Side-chain replacements in a nanobody against a bacterial methyltransferase

The target is a bacterial class I SAM-dependent methyltransferase: MHSSFAKTSGSALDIGCGCNGRFIDLLAANGFQPEGLDVSSEMIRLAKLRHPQYPFYHADICQFTLPKTYDFITAWDSIWHIPLTQQRQVITKIIAGLNPGGIFIFSFGGTALEGEHSNNVMGPEVYYSTLGTQGFLSLLLQLGCQIKHLEYDQHPELHTYLIVEKT

The starting nanobody, numbered sequentially along its chain: QVQLVESGGGLVQAGGSLRLSCAASRSISSIIRMGWYRQAPGKQRELVADIVSSGNTNYADSVKGRFTIARDNAKNTAYLQMNSLKPEDTAVYYCNAFDLVRDGGGLWGQGTQVTVSS

In silico complex, binder last:
Amino acid sequence: MHSSFAKTSGSALDIGCGCNGRFIDLLAANGFQPEGLDVSSEMIRLAKLRHPQYPFYHADICQFTLPKTYDFITAWDSIWHIPLTQQRQVITKIIAGLNPGGIFIFSFGGTALEGEHSNNVMGPEVYYSTLGTQGFLSLLLQLGCQIKHLEYDQHPELHTYLIVEKT
Amino acid sequence: QVQLVESGGGLVQAGGSLRLSCAASRSISSIIRMGWYRQAPGKQRELVADIVSSGNTNYADSVKGRFTIARDNAKNTAYLQMNSLKPEDTAVYYCNAFDLVRDGGGLWGQGTQVTVSS
């Protein structure tokens, strides 16, 4: 499909945008004004080369103050790498960063209970944390969000995602 | 694969009305925005109206007060009521459904012709 649209949609932030910017491209192609955030300086450097017209922030979401409010925020395979102890404050910050009626989309480990683990079978160790499915749902409802969609999308892996709306 | 089926286009005299429908082949719970775009000959495709899952709507300035978009989640359908039509509204109208995770972020209908005669 073509990419030439009149501006009609709101601002978006992709947390953990990486260098290839899949969600940046999709948002832009559909009339949104995307911005990206990544903790990696090299990913941000490459993202700026690919999309010089959009803002990118080299920052750790755990410490980052959002520069404005957004109509859409995404965190796909990104915030599940932050320390477990930071999960609640990061989710709270993200929801506070939404305009009323704004949408947050994120992926997480769909376990029953909150927890953390590292995986390094034959390669570098990768850390993961999650509040678990019930933990994220409870927190998001407490923050005044409406649950729009919940999906266990990569069976048999516990990869799960939520779409929520700030009321 | 989600399919979008448009209907309701046709020929109408200036000042008349048409109602476009766009039916999706599956539940639209993961579709965060549905909308209508139009493309006149020699012009770029432009947004006419959209509606997000919360019910909030957005309209192009050229159609505000004349067109109304609505969404019926039970029927997996979006509607565009077009009143007080003008010859400059003549275009092919395309339905769009945006699902960030699925279907490459966006699905498009095949388009329906709207022709407004003077």
């Amino acid at each position: 499909m073509h990419s030439s649209f009149a501006k009609t949609s709101g601002s978006a932030l992709d947390i953990g945008c990486g260098c290839n910017g899949r969600f940046i491209d999709l948002l832009a192609a559909n009339g949104f004004q995307p911005e990206g955030l990544d903790v990696s300086s090299e990913m941000i450097r490459l993202a700026k080369l690919r999309h010089p017209q959009y803002p990118f922030y080299h920052a750790d979401i755990c410490q980052f103050t959002l520069p404005k409010t957004y109509d859409f925020i995404t965190a796909w395979d990104s915030i599940w790498h932050i320390p477990l102890t930071q999960q609640r404050q990061v989710i709270t910050k993200i929801i506070a960063g939404l305009n009323p009626g704004g949408i947050f989309i994120f992926s997480f480990g769909g376990t029953a209970l909150e927890g953390e683990h590292s995986n390094n079978v034959m390669g570098p160790e990768v850390y993961y944390s999650t509040l678990g499915t019930q933990g994220f749902l409870s927190l998001l409802l407490q923050l005044g969000c409406q649950i729009k969609h919940l999906e266990y999308d990569q069976h048999p892996e516990l990869h799960t995602y939520l779409i929520v709306e700030k009321t | 694969q989600v399919q979008l089926v448009e209907s309701g286009g046709g020929l109408v005299q200036a000042g008349g009305s048409l109602r476009l429908s766009c039916a999706a082949s599956r539940s639209i719970s993961s579709i965060i925005r549905m909308g209508w775009y139009r493309q006149a000959p020699g012009k770029q495709r432009e947004l006419v109206a959209d509606i997000v899952s919360s019910g909030n709507t957005n309209y192009a300035d050229s159609v505000k007060g004349r067109f109304t978009i609505a969404r019926d989640n039970a029927k997996n359908t979006a509607y565009l009521q077009m009143n007080s039509l003008k010859p400059e509204d003549t275009a092919v109208y395309y339905c769009n459904a945006f699902d960030l995770v699925r279907d490459g972020g966006g699905l498009w209908g095949q388009g329906t012709q709207v022709t407004v005669s003077s």

All structures and outcomes here are computed predictions, and none has been confirmed by experiment.

What does S53T do in the nanobody's CDR2? This candidate is expected to be a stronger binder, and it becomes the parent, the design on which further replacements are made. Serine and threonine both just graze the target's I103, K148 and E165, so the contacts leave the gain unexplained.

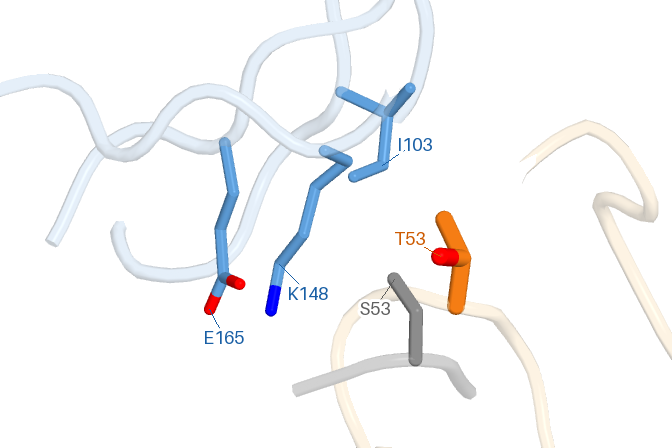
S53T beside the target's I103, K148 and E165, with the old side chain gray, the new one orange and target residues blue. In every panel, a dashed line is a polar contact in that particular model; the text counts only contacts that most of the models share.

How does the neighboring V52F fare? Predicted binding is about the same, so the parent stays. Valine has no consistent partner, whereas the ring rests against the target's S9, G10, F32 and D71. However, the nanobody shifts and its CDR1 loses contact with the target's H149, which may cancel the benefit.

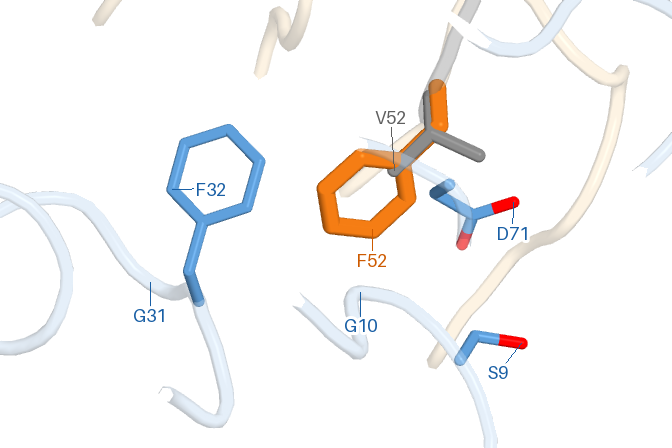
V52F with the target's S9, G10, G31, F32 and D71, the old binder overlaid on the new pose.

What follows from T53Y in CDR2? A weaker binder is expected. Tyrosine lies against the target's K148 and hydrogen-bonds to its backbone, where threonine only brushes it. The pose moves, suggesting that the ring is too bulky to fit without displacing the nanobody.

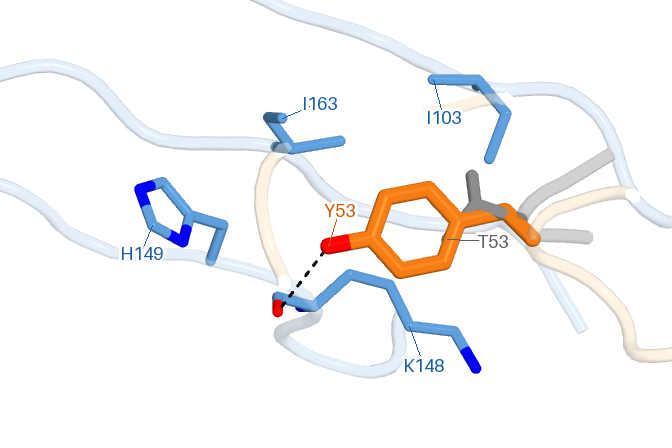
T53Y near the target's I103, K148, H149 and I163.

What if V52F is paired with G105N in CDR3? The pair is expected to bind much more weakly and cannot be placed reliably on the target. V52F alone is neutral, so suspicion falls on G105N. The glycine sits close to the target's helical L26 and N30, where a side chain may crowd the loop.

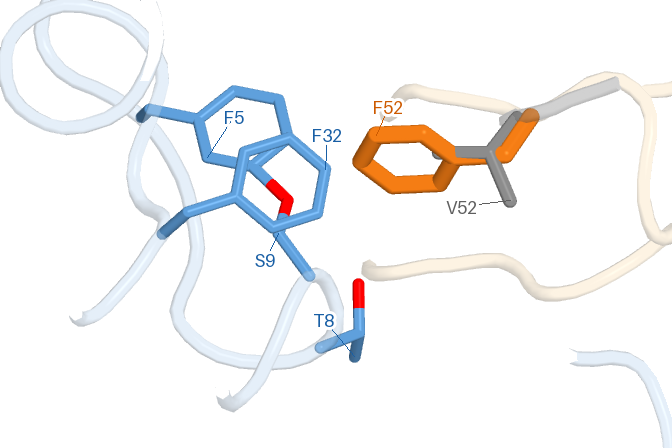
V52F near the target's F5, T8, S9 and F32, the variant overlaid on the parent's pose.

What comes of I32V in CDR1? Expect a far weaker binder, with no dependable pose. Isoleucine nestles against the target's F72 and I163, and in this parent its extra carbon may be needed to reach those hydrophobic strand residues.

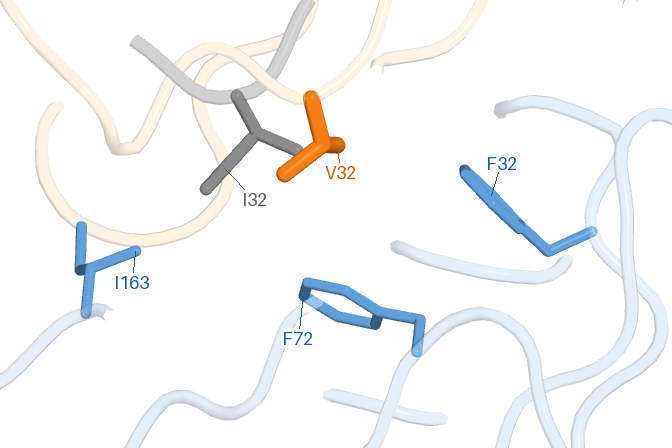
I32V with the target's F32, F72 and I163.

How do D50W and V52F perform together in CDR2? This candidate is expected to be a stronger binder and becomes the parent. Aspartate skims the target's T8, tryptophan skims both F5 and T8, and the new phenylalanine lightly meets the target's F32. The nanobody's S54 also gains contact with the target's E165. Since V52F alone changes little, tryptophan probably matters, alone or with its partner, though such light contacts hardly explain the gain.

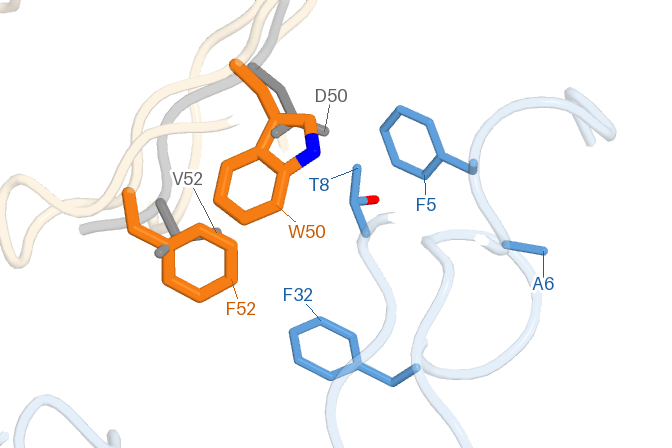
D50W and V52F beside the target's F5, A6, T8 and F32.

What is the effect of R33I in CDR1? A much weaker binder is predicted, and its placement is uncertain. Arginine hydrogen-bonds to the target's N30, including its backbone, and isoleucine's hydrocarbon side chain cannot stand in as a donor.

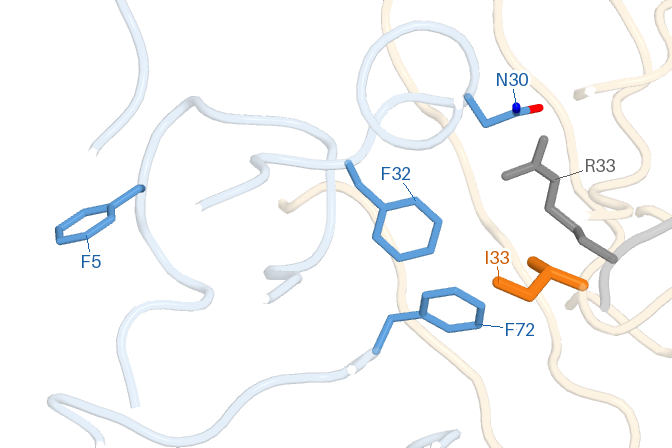
R33I among the target's F5, N30, F32 and F72.

Where do T53S in CDR2 and R102N in CDR3 lead? They give a candidate expected to bind more weakly. Serine gives up threonine's contact with the target's I103, while asparagine loses arginine's salt bridge to the target's E151 and finds no lasting substitute. The pose shifts and CDR1 lets go of the target's H149. Either replacement could be responsible.

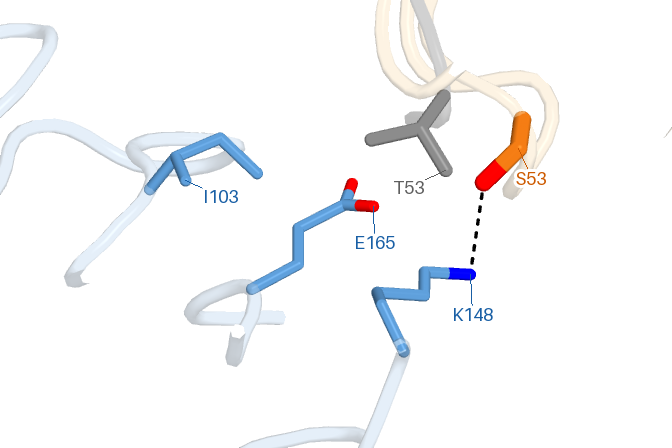
T53S next to the target's I103, K148 and E165.

What about N56S in CDR2 with L100W in CDR3? Predicted binding is far weaker. Serine makes glancing contact with the target's G101 and E165, where asparagine has no regular partner. Leucine fits among the target's F23, L26, L27, F72 and I105; tryptophan loses L27 and spreads to T74, W76, Y161 and I163. The nanobody moves and its R33 loses a hydrogen bond to the target's N30. Crowding is plausible, but neither replacement is isolated here.

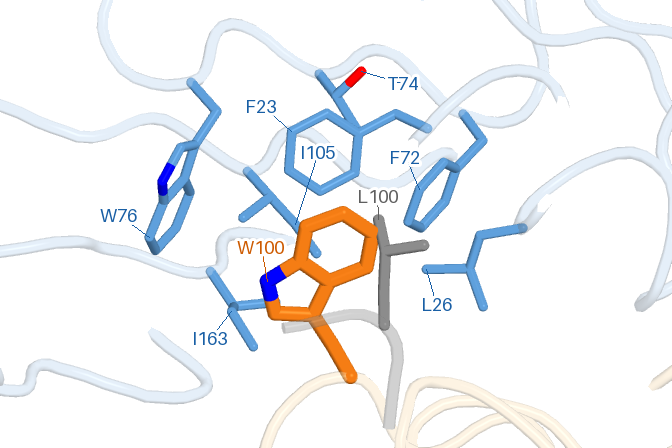
L100W among the target's F23, L26, F72, T74, W76, I105 and I163.

How does T53Y fare in the present parent? It is expected to be a much weaker binder, lacking any trustworthy pose. Threonine now leans on the target's I103, and this second setback for tyrosine supports the idea that space here is limited.

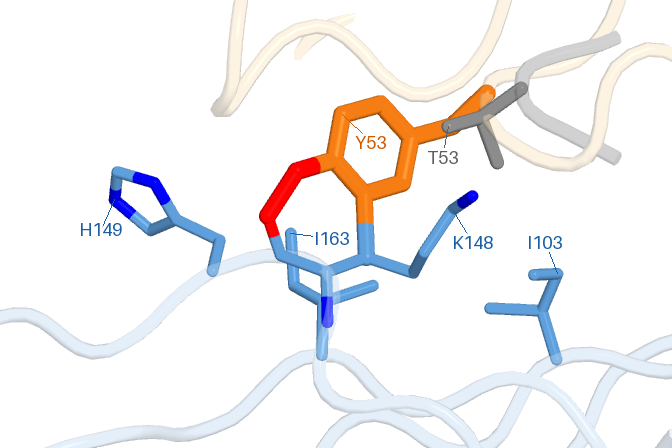
T53Y with the target's I103, K148, H149 and I163.

What does F98Y do in CDR3? The prediction is a far weaker binder that cannot be positioned with confidence. Phenylalanine lies against the target's N30 and F32. Tyrosine adds only a hydroxyl, which may lack room or be buried without a hydrogen-bonding partner.

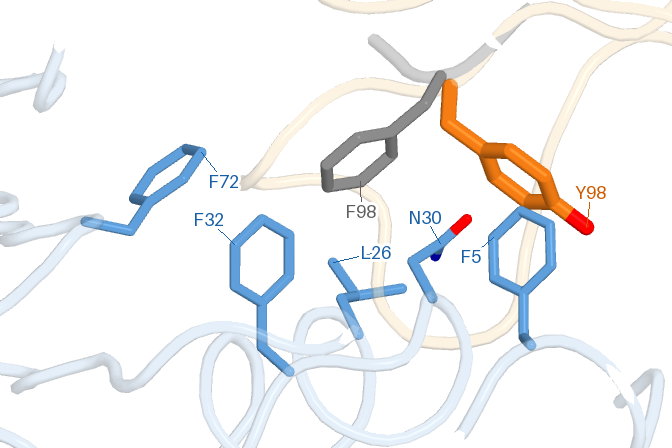
F98Y near the target's F5, L26, N30, F32 and F72, the variant overlaid on the parent's pose.

What happens with L100F in CDR3? No real change in binding is expected, and leucine is kept. Phenylalanine retains all of leucine's hydrophobic partners and adds the target's T74. Meanwhile the nanobody's T53 trades the target's I103 for a hydrogen bond to E165. The pocket seems to accept one ring without rewarding it.

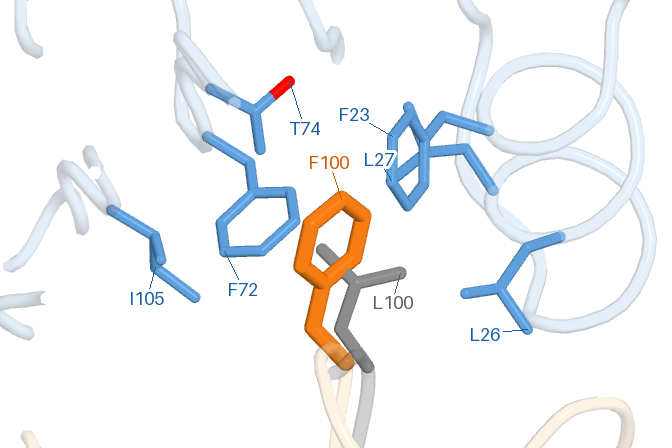
L100F among the target's F23, L26, L27, F72, T74 and I105.

What is the result of N58D in CDR2? This candidate is expected to bind about as well as the parent and is not carried forward. Asparagine grazes the target's K7 and T8, and aspartate settles against K7. Despite the opposite charges, no salt bridge appears.

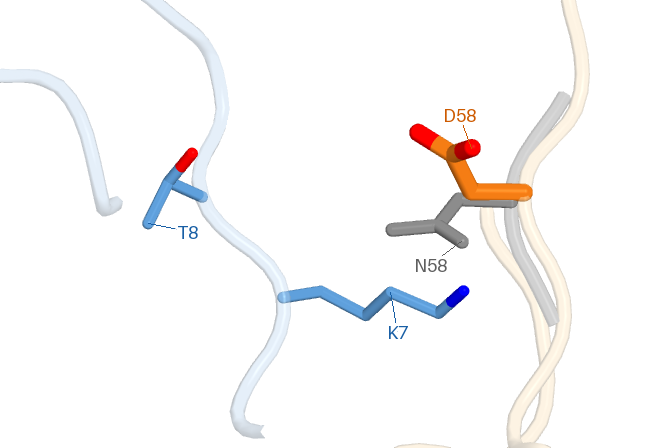
N58D beside the target's K7 and T8.

How does R33L in CDR1 turn out? A far weaker binder is expected, with no credible pose. Like isoleucine, leucine cannot reproduce arginine's hydrogen bonds to the target's N30, which suggests that this position needs a long polar side chain.

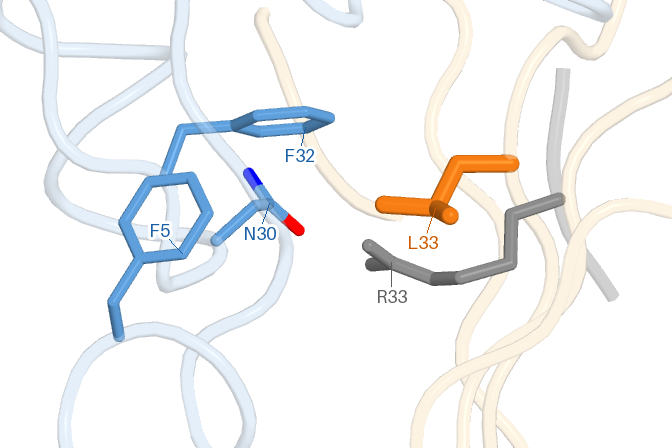
R33L with the target's F5, N30 and F32.

What does I32V do in the CDR1 of this parent? It is expected to make a stronger binder and is carried forward. Isoleucine contacts the target's F72, I105 and I163, whereas valine meets I103. The nanobody's R33 loses one bond to the target's N30, but its T53 moves from the target's I103 to K148, and both T53 and the backbone of S54 hydrogen-bond to the target's E165. The earlier I32V candidate lacks W50 and F52, so the smaller residue may help CDR2 settle only when those rings are present.

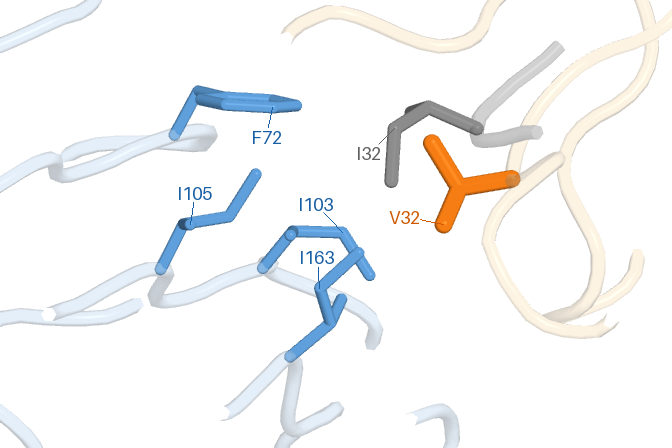
I32V near the target's F72, I103, I105 and I163.

What does L100W do on its own in CDR3? The candidate is expected to be a weaker binder. Tryptophan keeps leucine's partners and adds the target's T74 and W76, while the nanobody's W50 swaps the target's S9 for F32. Extra contact brings no benefit, perhaps because the double ring overfills the pocket.

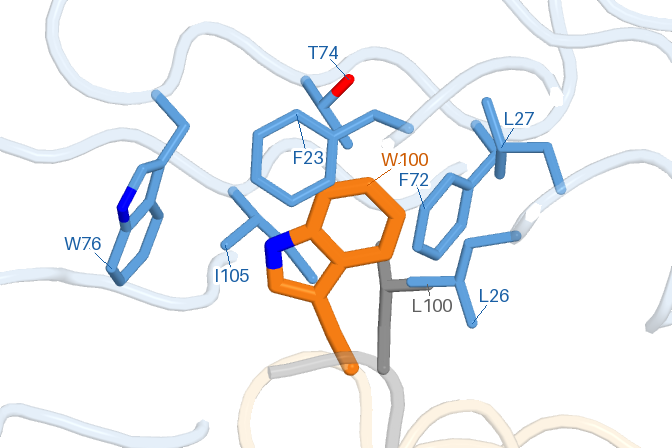
L100W among the target's F23, L26, L27, F72, T74, W76 and I105.

And if L100W is joined by G105N in the same loop? Much weaker binding is predicted. Tryptophan reaches the target's T74 and W76 but loses L27 and F72, and asparagine brushes the target's L26 and A29 in place of glycine's N30. The pose shifts, breaking both CDR2 hydrogen bonds to the target's E165. The drop exceeds that for L100W alone, again suggesting that position 105 suits glycine.

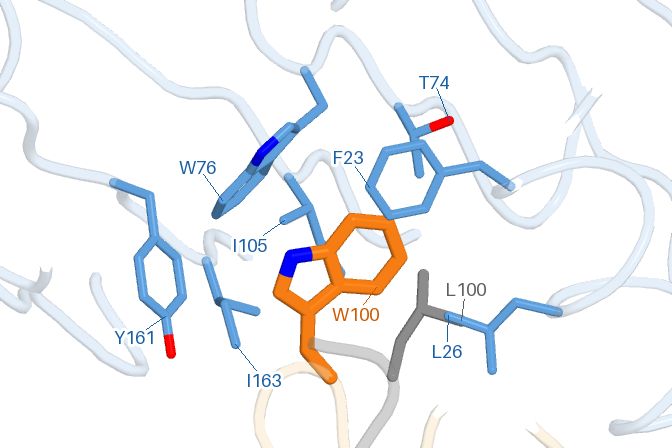
L100W with the target's F23, L26, T74, W76, I105, Y161 and I163.

The best design carries I32V, D50W, V52F and S53T. It is expected to be a far stronger binder than the starting nanobody, although its modelled interface is only moderately confident.

Its sequence is: QVQLVESGGGLVQAGGSLRLSCAASRSISSIVRMGWYRQAPGKQRELVAWIFTSGNTNYADSVKGRFTIARDNAKNTAYLQMNSLKPEDTAVYYCNAFDLVRDGGGLWGQGTQVTVSS

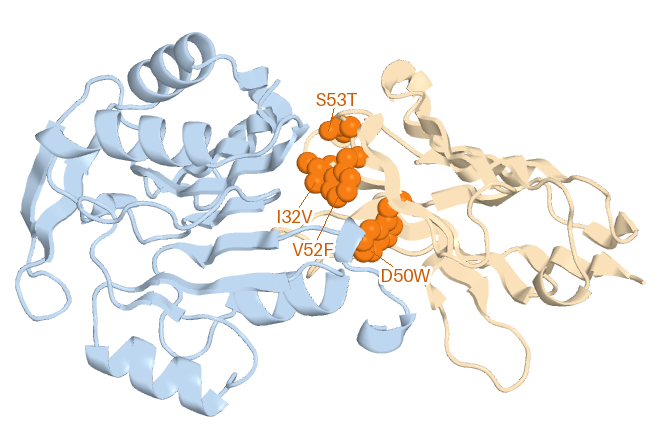
The final complex, with the target pale blue, the binder pale orange and side chains that differ from the start as orange spheres.

What, then, does this target want from a binder? In CDR3, the predictions favor leucine or phenylalanine at 100, in the hydrophobic pocket between the target's helix and strands, and phenylalanine at 98, against the target's N30 and F32. They favor keeping arginine at 33 to hydrogen-bond with the target's N30. The nanobody's R102 pairs with the target's E151, its V101 contacts R22, W76 and Y161, and its S29 and S30 meet H149, though none of these binder residues is tested alone.

In CDR2, the predictions favor aromatic residues at 50 and 52 together, covering the target's F5, S9, N30, G31 and F32, and a compact threonine at 53, bonded to the target's E165. Valine is preferred at binder position 32 only with those aromatics in place. They weigh against tyrosine at 53 or 98, tryptophan at 100, isoleucine or leucine at 33, and probably asparagine in place of the glycine at 105.